Mutational analysis of a minibinder against a DUF4178 protein

The target was a DUF4178 domain-containing protein from Salacisavirus pssm2: MGTRSRIGLQLEGQIISVYHHWDGYPEWLGVTLNKKFNTREKVEELIDGGDMSSCDSEYGWDYNYINGDEVKREVSAPTYYSERGEDCPPKISESITEYLDQTERTDGEYAYLFDNGEWTCYEIGQYKHGGVKGKILDIPAEFPARMAF

The starting binder was a helical design of 72 residues: QEEERAYRLMRRLLRGDRAMLQWLKRLGGEMRKFFLRRMFRRRFGVEPSPEVSAFIEELAEFVEELFEEEEQ

The predicted pose of the binder on its target:
């Protein structure tokens, strides 16, 4: 079961956003966005593709131990649901409140918003003890040291 | 020439669809540019050139005026 999220771009008073299914937590998706999708043009291109299962595996990894063997997941670019024959276009929200509600309705745990050249990560909190909807979370500067996922 | 061709193609895409025009008018200017660029990419399968992008931005700012001028 993946950590679900939304990825959004602020366009004046409106937000254009897409669903993101796998590994949407700040230590992975947040760092990926900061490192790879960090200009208005790159974010537009990312969102233009529509809803996605994963954003990028160049910095991503997934350790699965099978008989002691380590297996890493590799994804070279965003994987869009439209590549599987389903039209999943970006969606418009009229406010940050609506964007967070939209994220919650799609079982998202985090909402990312690009504005003025910077990413902000919002907690939805619906599956976390003590979670606070709309709380701004830190995005780490680097991927964490090797972790079991 | 590319500027004129891009303008005509976008006009044809939106021509005769008053609902689409009014929908675009209700969007903020930056959102309007986003969707017009997206429409171009999906219709023609290529990234708009800087010249085409400039026409898309002009169209986004003056959508009614540009279409009315073309119809004249």
């Amino acid at each position: 079961m993946g950590t679900r999220s939304r990825i959004g771009l602020q366009l004046e008073g409106q937000i254009i956003s897409v669903y993101h299914h796998w590994d949407g937590y700040p230590e992975w998706l947040g760092v990926t966005l900061n490192k790879k999708f960090n200009t208005r043009e790159k974010v537009e291109e990312l969102i233009d593709g529509g809803d996605m299962s994963s954003c990028d595996s160049e910095y991503g990894w997934d350790y699965n131990y099978i008989n002691g063997d380590e297996v890493k997941r590799e994804v070279s670019a965003p994987t869009y649901y439209s590549e599987r024959g389903e039209d999943c276009p970006p969606k418009i929200s009229e406010s940050i409140t609506e964007y967070l509600d939209q994220t919650e309705r799609t079982d998202g745990e985090y909402a990312y918003l690009f504005d003025n050249g910077e990413w902000t990560c919002y907690e939805i909190g619906q599956y976390k003890h003590g979670g606070v909807k709309g709380k701004i979370l830190d995005i780490p500067a680097e991927f964490p040291a090797r972790m079991a996922f | 020439q590319e500027e004129e061709r891009a303008y005509r193609l976008m006009r044809r895409l939106l021509r005769g669809d008053r609902a689409m025009l009014q929908w675009l008018k209700r969007l903020g200017g930056e959102m309007r540019k986003f969707f017009l660029r997206r429409m171009f990419r999906r219709r023609f399968g290529v990234e708009p050139s800087p010249e085409v992008s400039a026409f898309i931005e002009e169209l986004a700012e003056f959508v009614e005026e540009l279409f009315e001028e073309e119809e004249q």

The target site combined a hydrophobic patch (L11, I16, I47, P90, I92) with polar Q14, basic R40 and an acidic border (E12, E44, E45, D48, D87). The binder met it mainly through helix 3, presenting M31, F34 and F35 to the patch and R37, R38 and R41 to the acids. All structures were computer models, and every effect on binding was predicted from them rather than measured. Each round mutated the parent sequence, meaning the best design up to that point.

Round 1. Binder mutations L27→M and F34→H changed a loop residue that grazed target Q14 and I92 and a helix 3 ring that rested against target L11, I16, E44 and I47. The pair was predicted to be deleterious and was discarded. No reliable binding mode emerged. The more polar histidine may have suited the hydrophobic patch poorly, although its effect was not isolated.

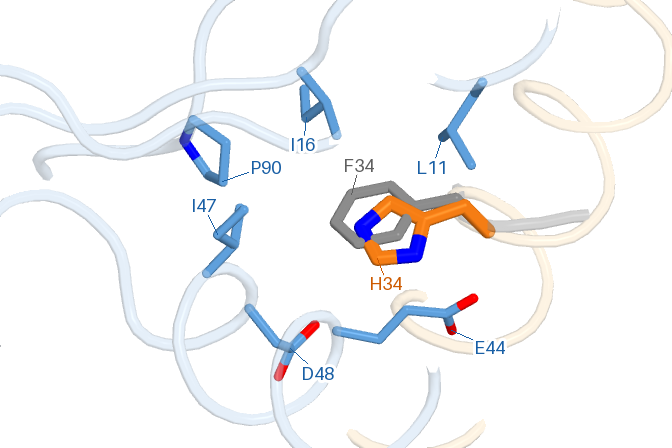
Binder F34→H, laid onto the parent's pose near target L11, I16, E44 and I47, with the old side chain gray, the new one orange and target residues blue. Only one of the repeated predictions is pictured each time, with dashes for its possible hydrogen bonds; some don't hold up in repeat predictions, and the text doesn't count them.

Round 2. M31→V shortened a helix 3 side chain that contacted target L11, Q14, I16 and I92. The result was a large predicted gain, and V31 entered the parent sequence. Valine kept the same partners, while binder W23 and L27 settled against target I92 and binder F34 exchanged target L11 for D48. Binder E30 lost a backbone hydrogen bond to target E12, and binder F35 lost touch with target I16. The compact, less flexible valine probably fitted the patch better.

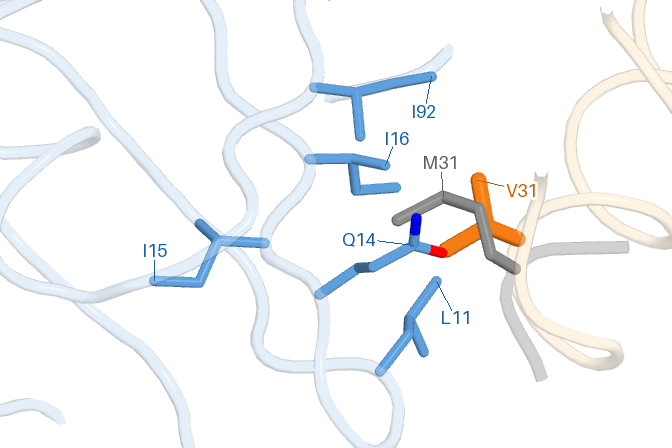
Binder M31→V among target L11, Q14, I16 and I92.

Round 3. E30→I and R37→Y removed two charges from helix 3. Binder E30 had lain against target L11 and the like-charged E12 while pairing with target R40; binder R37 had paired with target E44. The mutations were expected to reduce affinity and were dropped. I30 kept the packing and made a backbone hydrogen bond to target E12, but Y37 found no stable partner. Both salt bridges vanished, as did that between binder R38 and target D48, which plausibly outweighed any relief of repulsion.

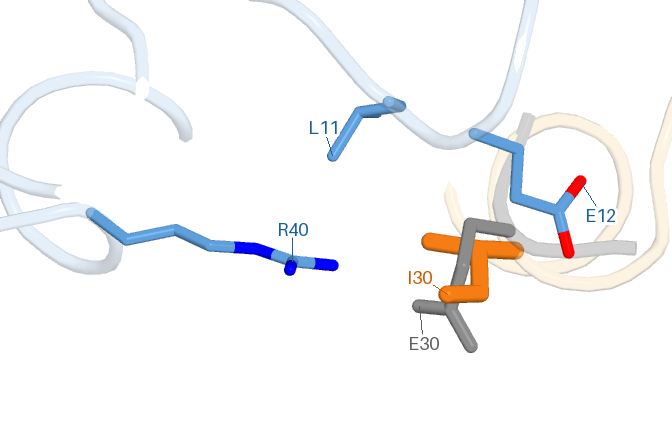
Binder E30→I beside target L11, E12 and R40.

Round 4. E30→P replaced the partner of target R40, and F34→Y added a hydroxyl to the ring touching target I16, I47, D48 and P90. This combination was predicted to destabilize the complex greatly and was rejected. The variant could not be placed with confidence, so lost charge pairing, a constrained backbone and a poorly accommodated hydroxyl remained only possible causes.

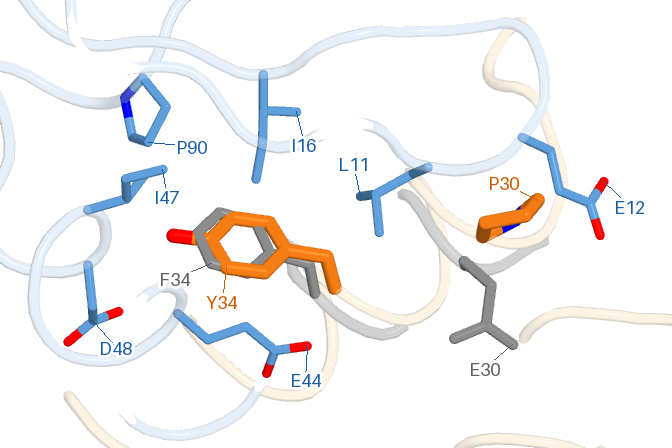
Binder E30→P and F34→Y with target L11, E12, I16, I47, D48 and P90.

Round 5. W23→F reduced the size of a helix 2 ring that leaned on target I92. It was predicted to be neutral, and W23 stayed. Phenylalanine still reached I92, although binder L27 no longer did, suggesting that either aromatic residue could serve here.

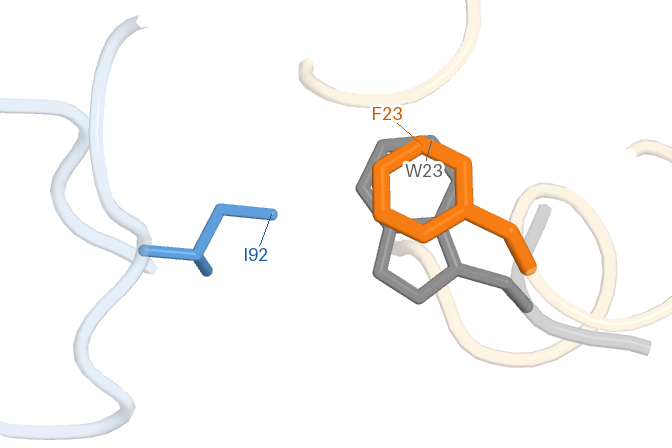
Binder W23→F next to target I92.

Round 6. R41→K altered a helix 3 partner of target D48, and P48→T altered a binder loop residue with no lasting target contact. Together they were expected to enhance affinity, and both were kept. K41 preserved the salt bridge, while T48 remained unengaged. Binder E30 regained its backbone hydrogen bond to target E12, but packing was lost between binder W23 and L27 and target I92, and between binder R42 and target D87. These mixed changes did not identify the cause.

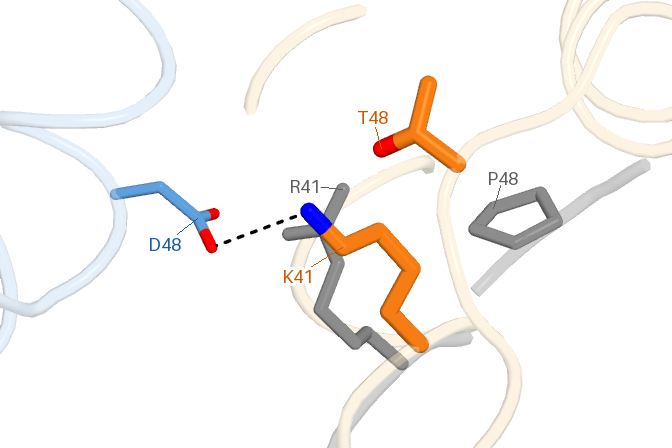
Binder R41→K and P48→T with target D48.

Round 7. L27→Q replaced the loop leucine that brushed target Q14 and I92, while E30→A removed the carboxylate paired with target R40. The outcome was a predicted loss, leaving the parent sequence unchanged. Q27 hydrogen-bonded to target Q14, and A30 retained the packing and backbone bond. However, the salt bridge was gone and binder V31 lost contact with target I16, which together may have cost more than the new bond supplied.

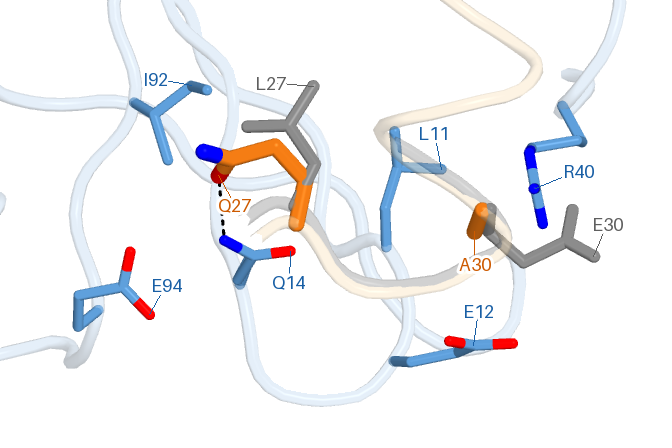
Binder L27→Q and E30→A near target E12, Q14, R40 and I92.

Round 8. K41→R and R42→A changed helix 3 residues that formed salt bridges with target D48 and D87, respectively. The pair was predicted to be strongly deleterious and was not retained. R41 still paired with D48, but A42 had no steady partner, and binder R38 also lost its bridge to D87. Weaker charge complementarity was a likely cause, though the return to arginine at position 41 may have contributed.

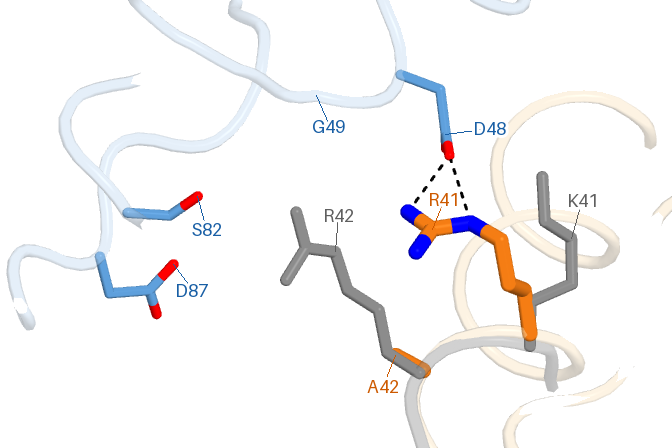
Binder K41→R and R42→A near target D48, G49, S82 and D87.

Round 9. L27→Q, at the loop position skimming target Q14 and I92, was combined with V52→L, at a helix 4 position without regular target contact. The variant was predicted to stabilize the complex and became the parent sequence. Q27 again hydrogen-bonded to Q14, binder W23 returned to I92, and binder R42 gained a bridge to target D48. L52 stayed off the interface. The amide plausibly suited its polar neighbour, but an indirect contribution from L52 could not be excluded.

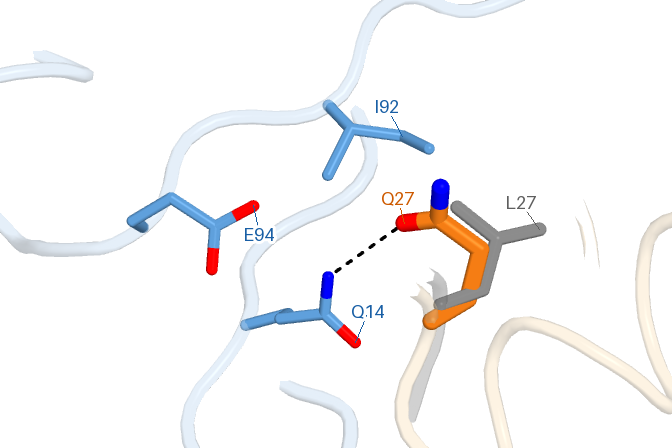
Binder L27→Q beside target Q14, I92 and E94.

Round 10. E30→A again removed the partner of target R40, this time with I56→V in helix 4, outside the interface. These mutations were expected to hurt and were set aside. A30 maintained contact with target L11 and E12 but could not pair with R40; V56 remained unengaged, and binder R42 lost its bridge to target D48. The missing carboxylate was again a reasonable suspect.

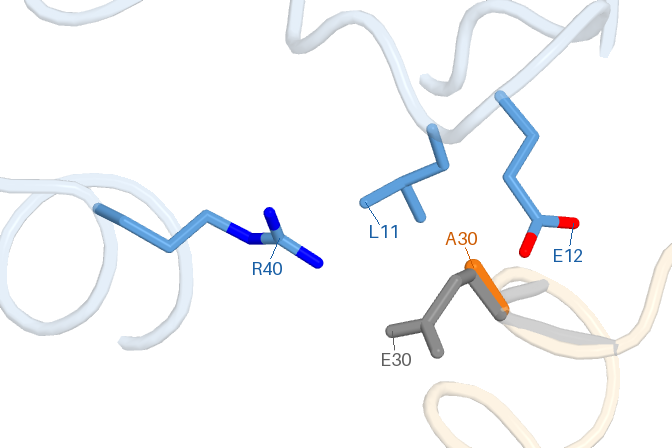
Binder E30→A with target L11, E12 and R40.

Round 11. E30→A, opposite target R40, was next paired with E47→P, in a binder loop position lacking a stable target partner. A large predicted loss followed, and neither was kept. A30 still touched target L11 and E12, but without the salt bridge or the backbone hydrogen bond, and the bridge from binder R42 to target D48 also disappeared. Proline may have added to the cost by restricting the loop.

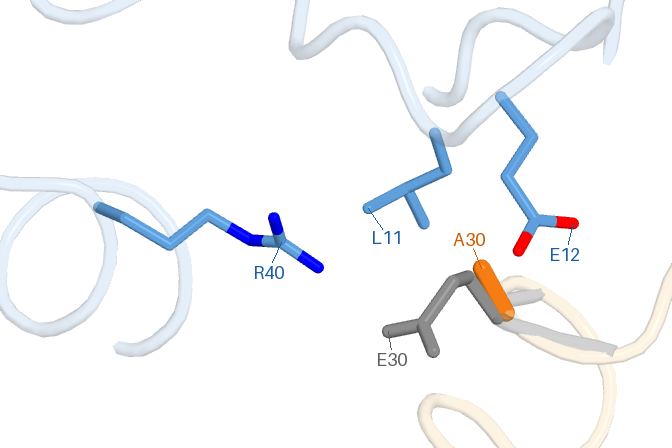
Binder E30→A near target L11, E12 and R40.

Round 12. Q27→T shortened the loop residue bonded to target Q14, and K41→L removed a helix 3 charge paired with target E45 and D48. The variant was expected to reduce affinity and was discarded. T27 only grazed target Q14 and I92, and L41 made no persistent contact. Binder R42 lost its bridge to D48, and binder T48 lost a hydrogen bond to E45. Threonine was probably too short and leucine ill matched to the acids, but their effects were not separated.

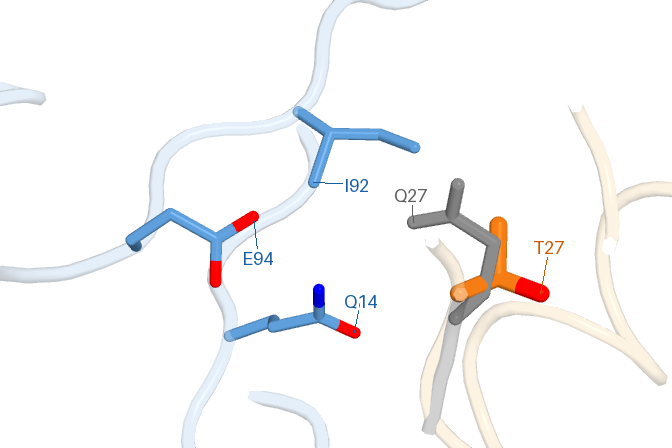
Binder Q27→T near target Q14, I92 and E94.

Round 13. E3→P and R12→A changed helix 1 residues that did not engage the target. They were predicted to be deleterious, so the parent sequence stood. Neither replacement engaged it either, and a new contact between binder Q27 and target I92 did not explain the result.

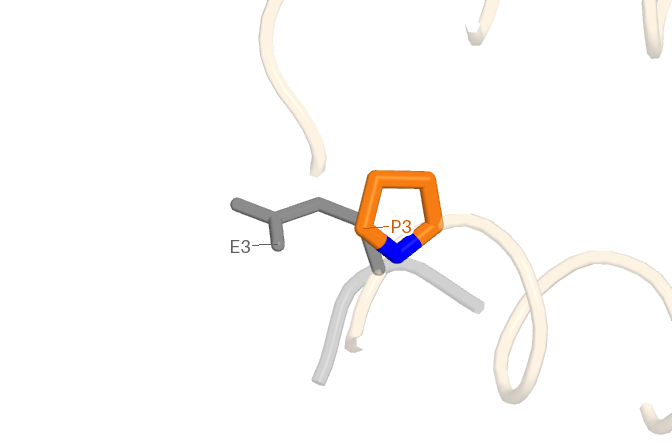
Binder E3→P, with no target residue close enough to draw.

Round 14. R26→A truncated a helix 2 residue with no sustained target contact. It was expected to hurt and was not adopted. A26 likewise had no partner, while binder R42 lost both its salt bridge to target D48 and its hydrogen bond to that residue's backbone. Any effect was presumably indirect.

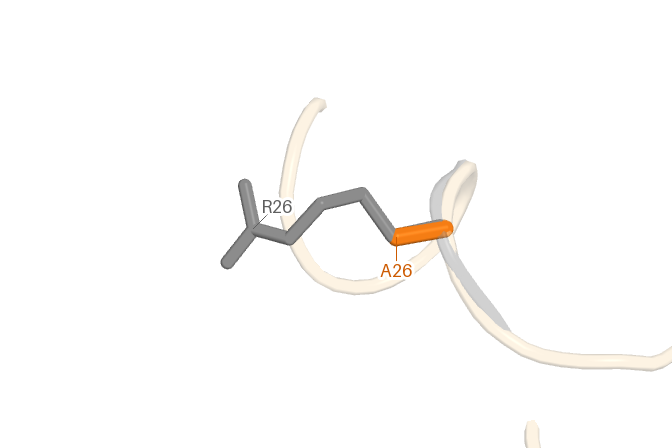
Binder R26→A, with no target residue within drawing range.

Round 15. F34→Y alone modified the helix 3 ring seated against target I16, I47, D48 and P90. It was predicted to destabilize the complex, and F34 stayed. Tyrosine kept I16 and P90 but traded I47 and D48 for target L11 and E44. Binder G29 lost its backbone bond to target E12, and binder R42 its bridge to D48. Accommodating the hydroxyl apparently shifted the ring and disturbed the surrounding interface.

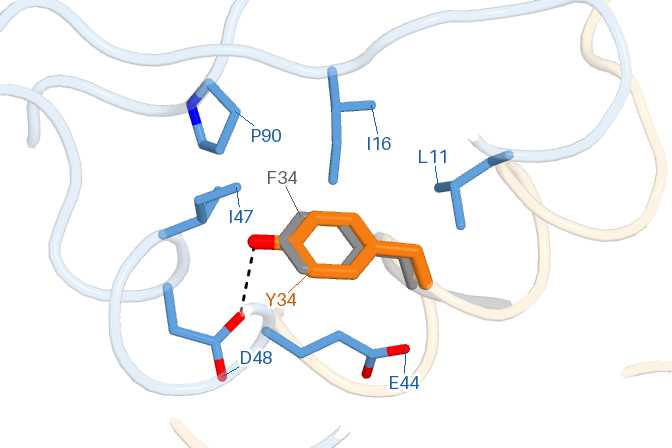
Binder F34→Y among target L11, I16, E44, I47, D48 and P90.

Round 16. W23→F and R26→A were combined in helix 2, where W23 touched target I92 and R26 had no regular partner. The pair was predicted to be neutral and was not carried forward. F23 held the I92 contact, and A26 lightly brushed target Q14. Binder R42 again lost its bridge to target D48, suggesting that this bridge alone did not account for earlier predicted losses.

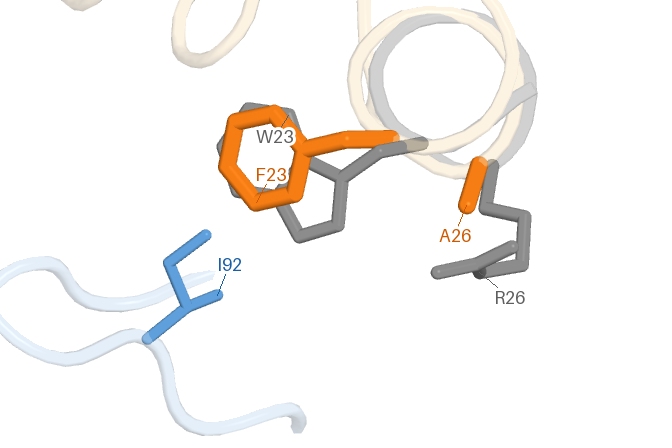
Binder W23→F and R26→A with target I92.

Round 17. E3→P in helix 1 accompanied R26→A in helix 2, both at positions off the interface. Predicted affinity was essentially unchanged, and the parent sequence was retained. Neither new residue engaged the target, and the contacts did not explain why R26→A was tolerated here but not alone.

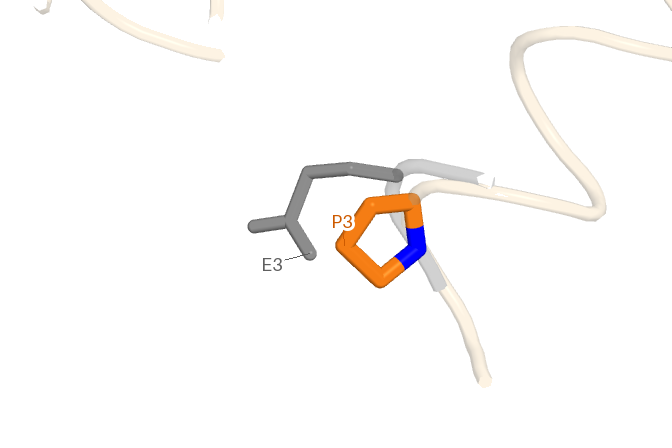
Binder E3→P, with no target residue near enough to show.

The best design came from round 9 and carried L27→Q, M31→V, R41→K, P48→T and V52→L. It had a confidently modelled interface and a large predicted gain over the start. Its sequence was: QEEERAYRLMRRLLRGDRAMLQWLKRQGGEVRKFFLRRMFKRRFGVETSPELSAFIEELAEFVEELFEEEEQ

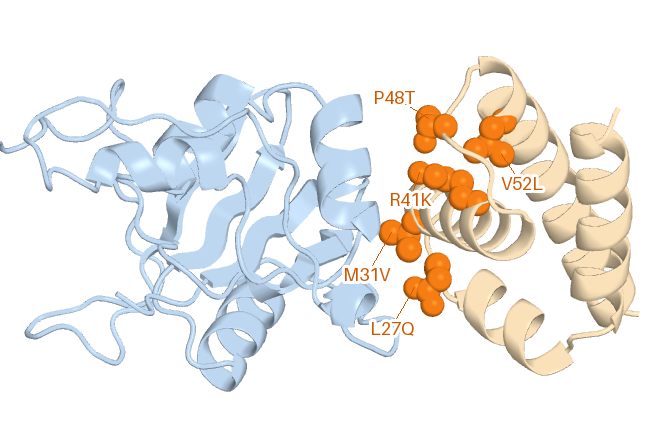
The final complex, with the target pale blue, the binder pale orange and side chains that differ from the start as orange spheres.

The predictions favored a hydrophobic centre on binder helix 3: compact V31 against target L11, Q14, I16 and I92, with binder F34 and F35 covering target I16, I47, P90 and I92 between them. Only M31→V was shown to give a predicted gain on its own. Beside this centre, the favored design had an aromatic residue at binder position 23 against target I92, glutamine at 27 bonded to target Q14, and backbone hydrogen bonds from binder residues 28 to 30 to target Q14 and E12.

Around the patch, the predictions favored complementary charges, with binder E30 opposite target R40, and binder R37, R38, K41 and R42 facing target E44, E45, D48 and D87. Every variant that removed the charge at binder position 30, 37, 41 or 42 was a predicted loss, although each carried a second mutation. The models thus argued against neutralizing those positions, placing a more polar ring at 34, or assuming that residues outside the interface could be changed freely.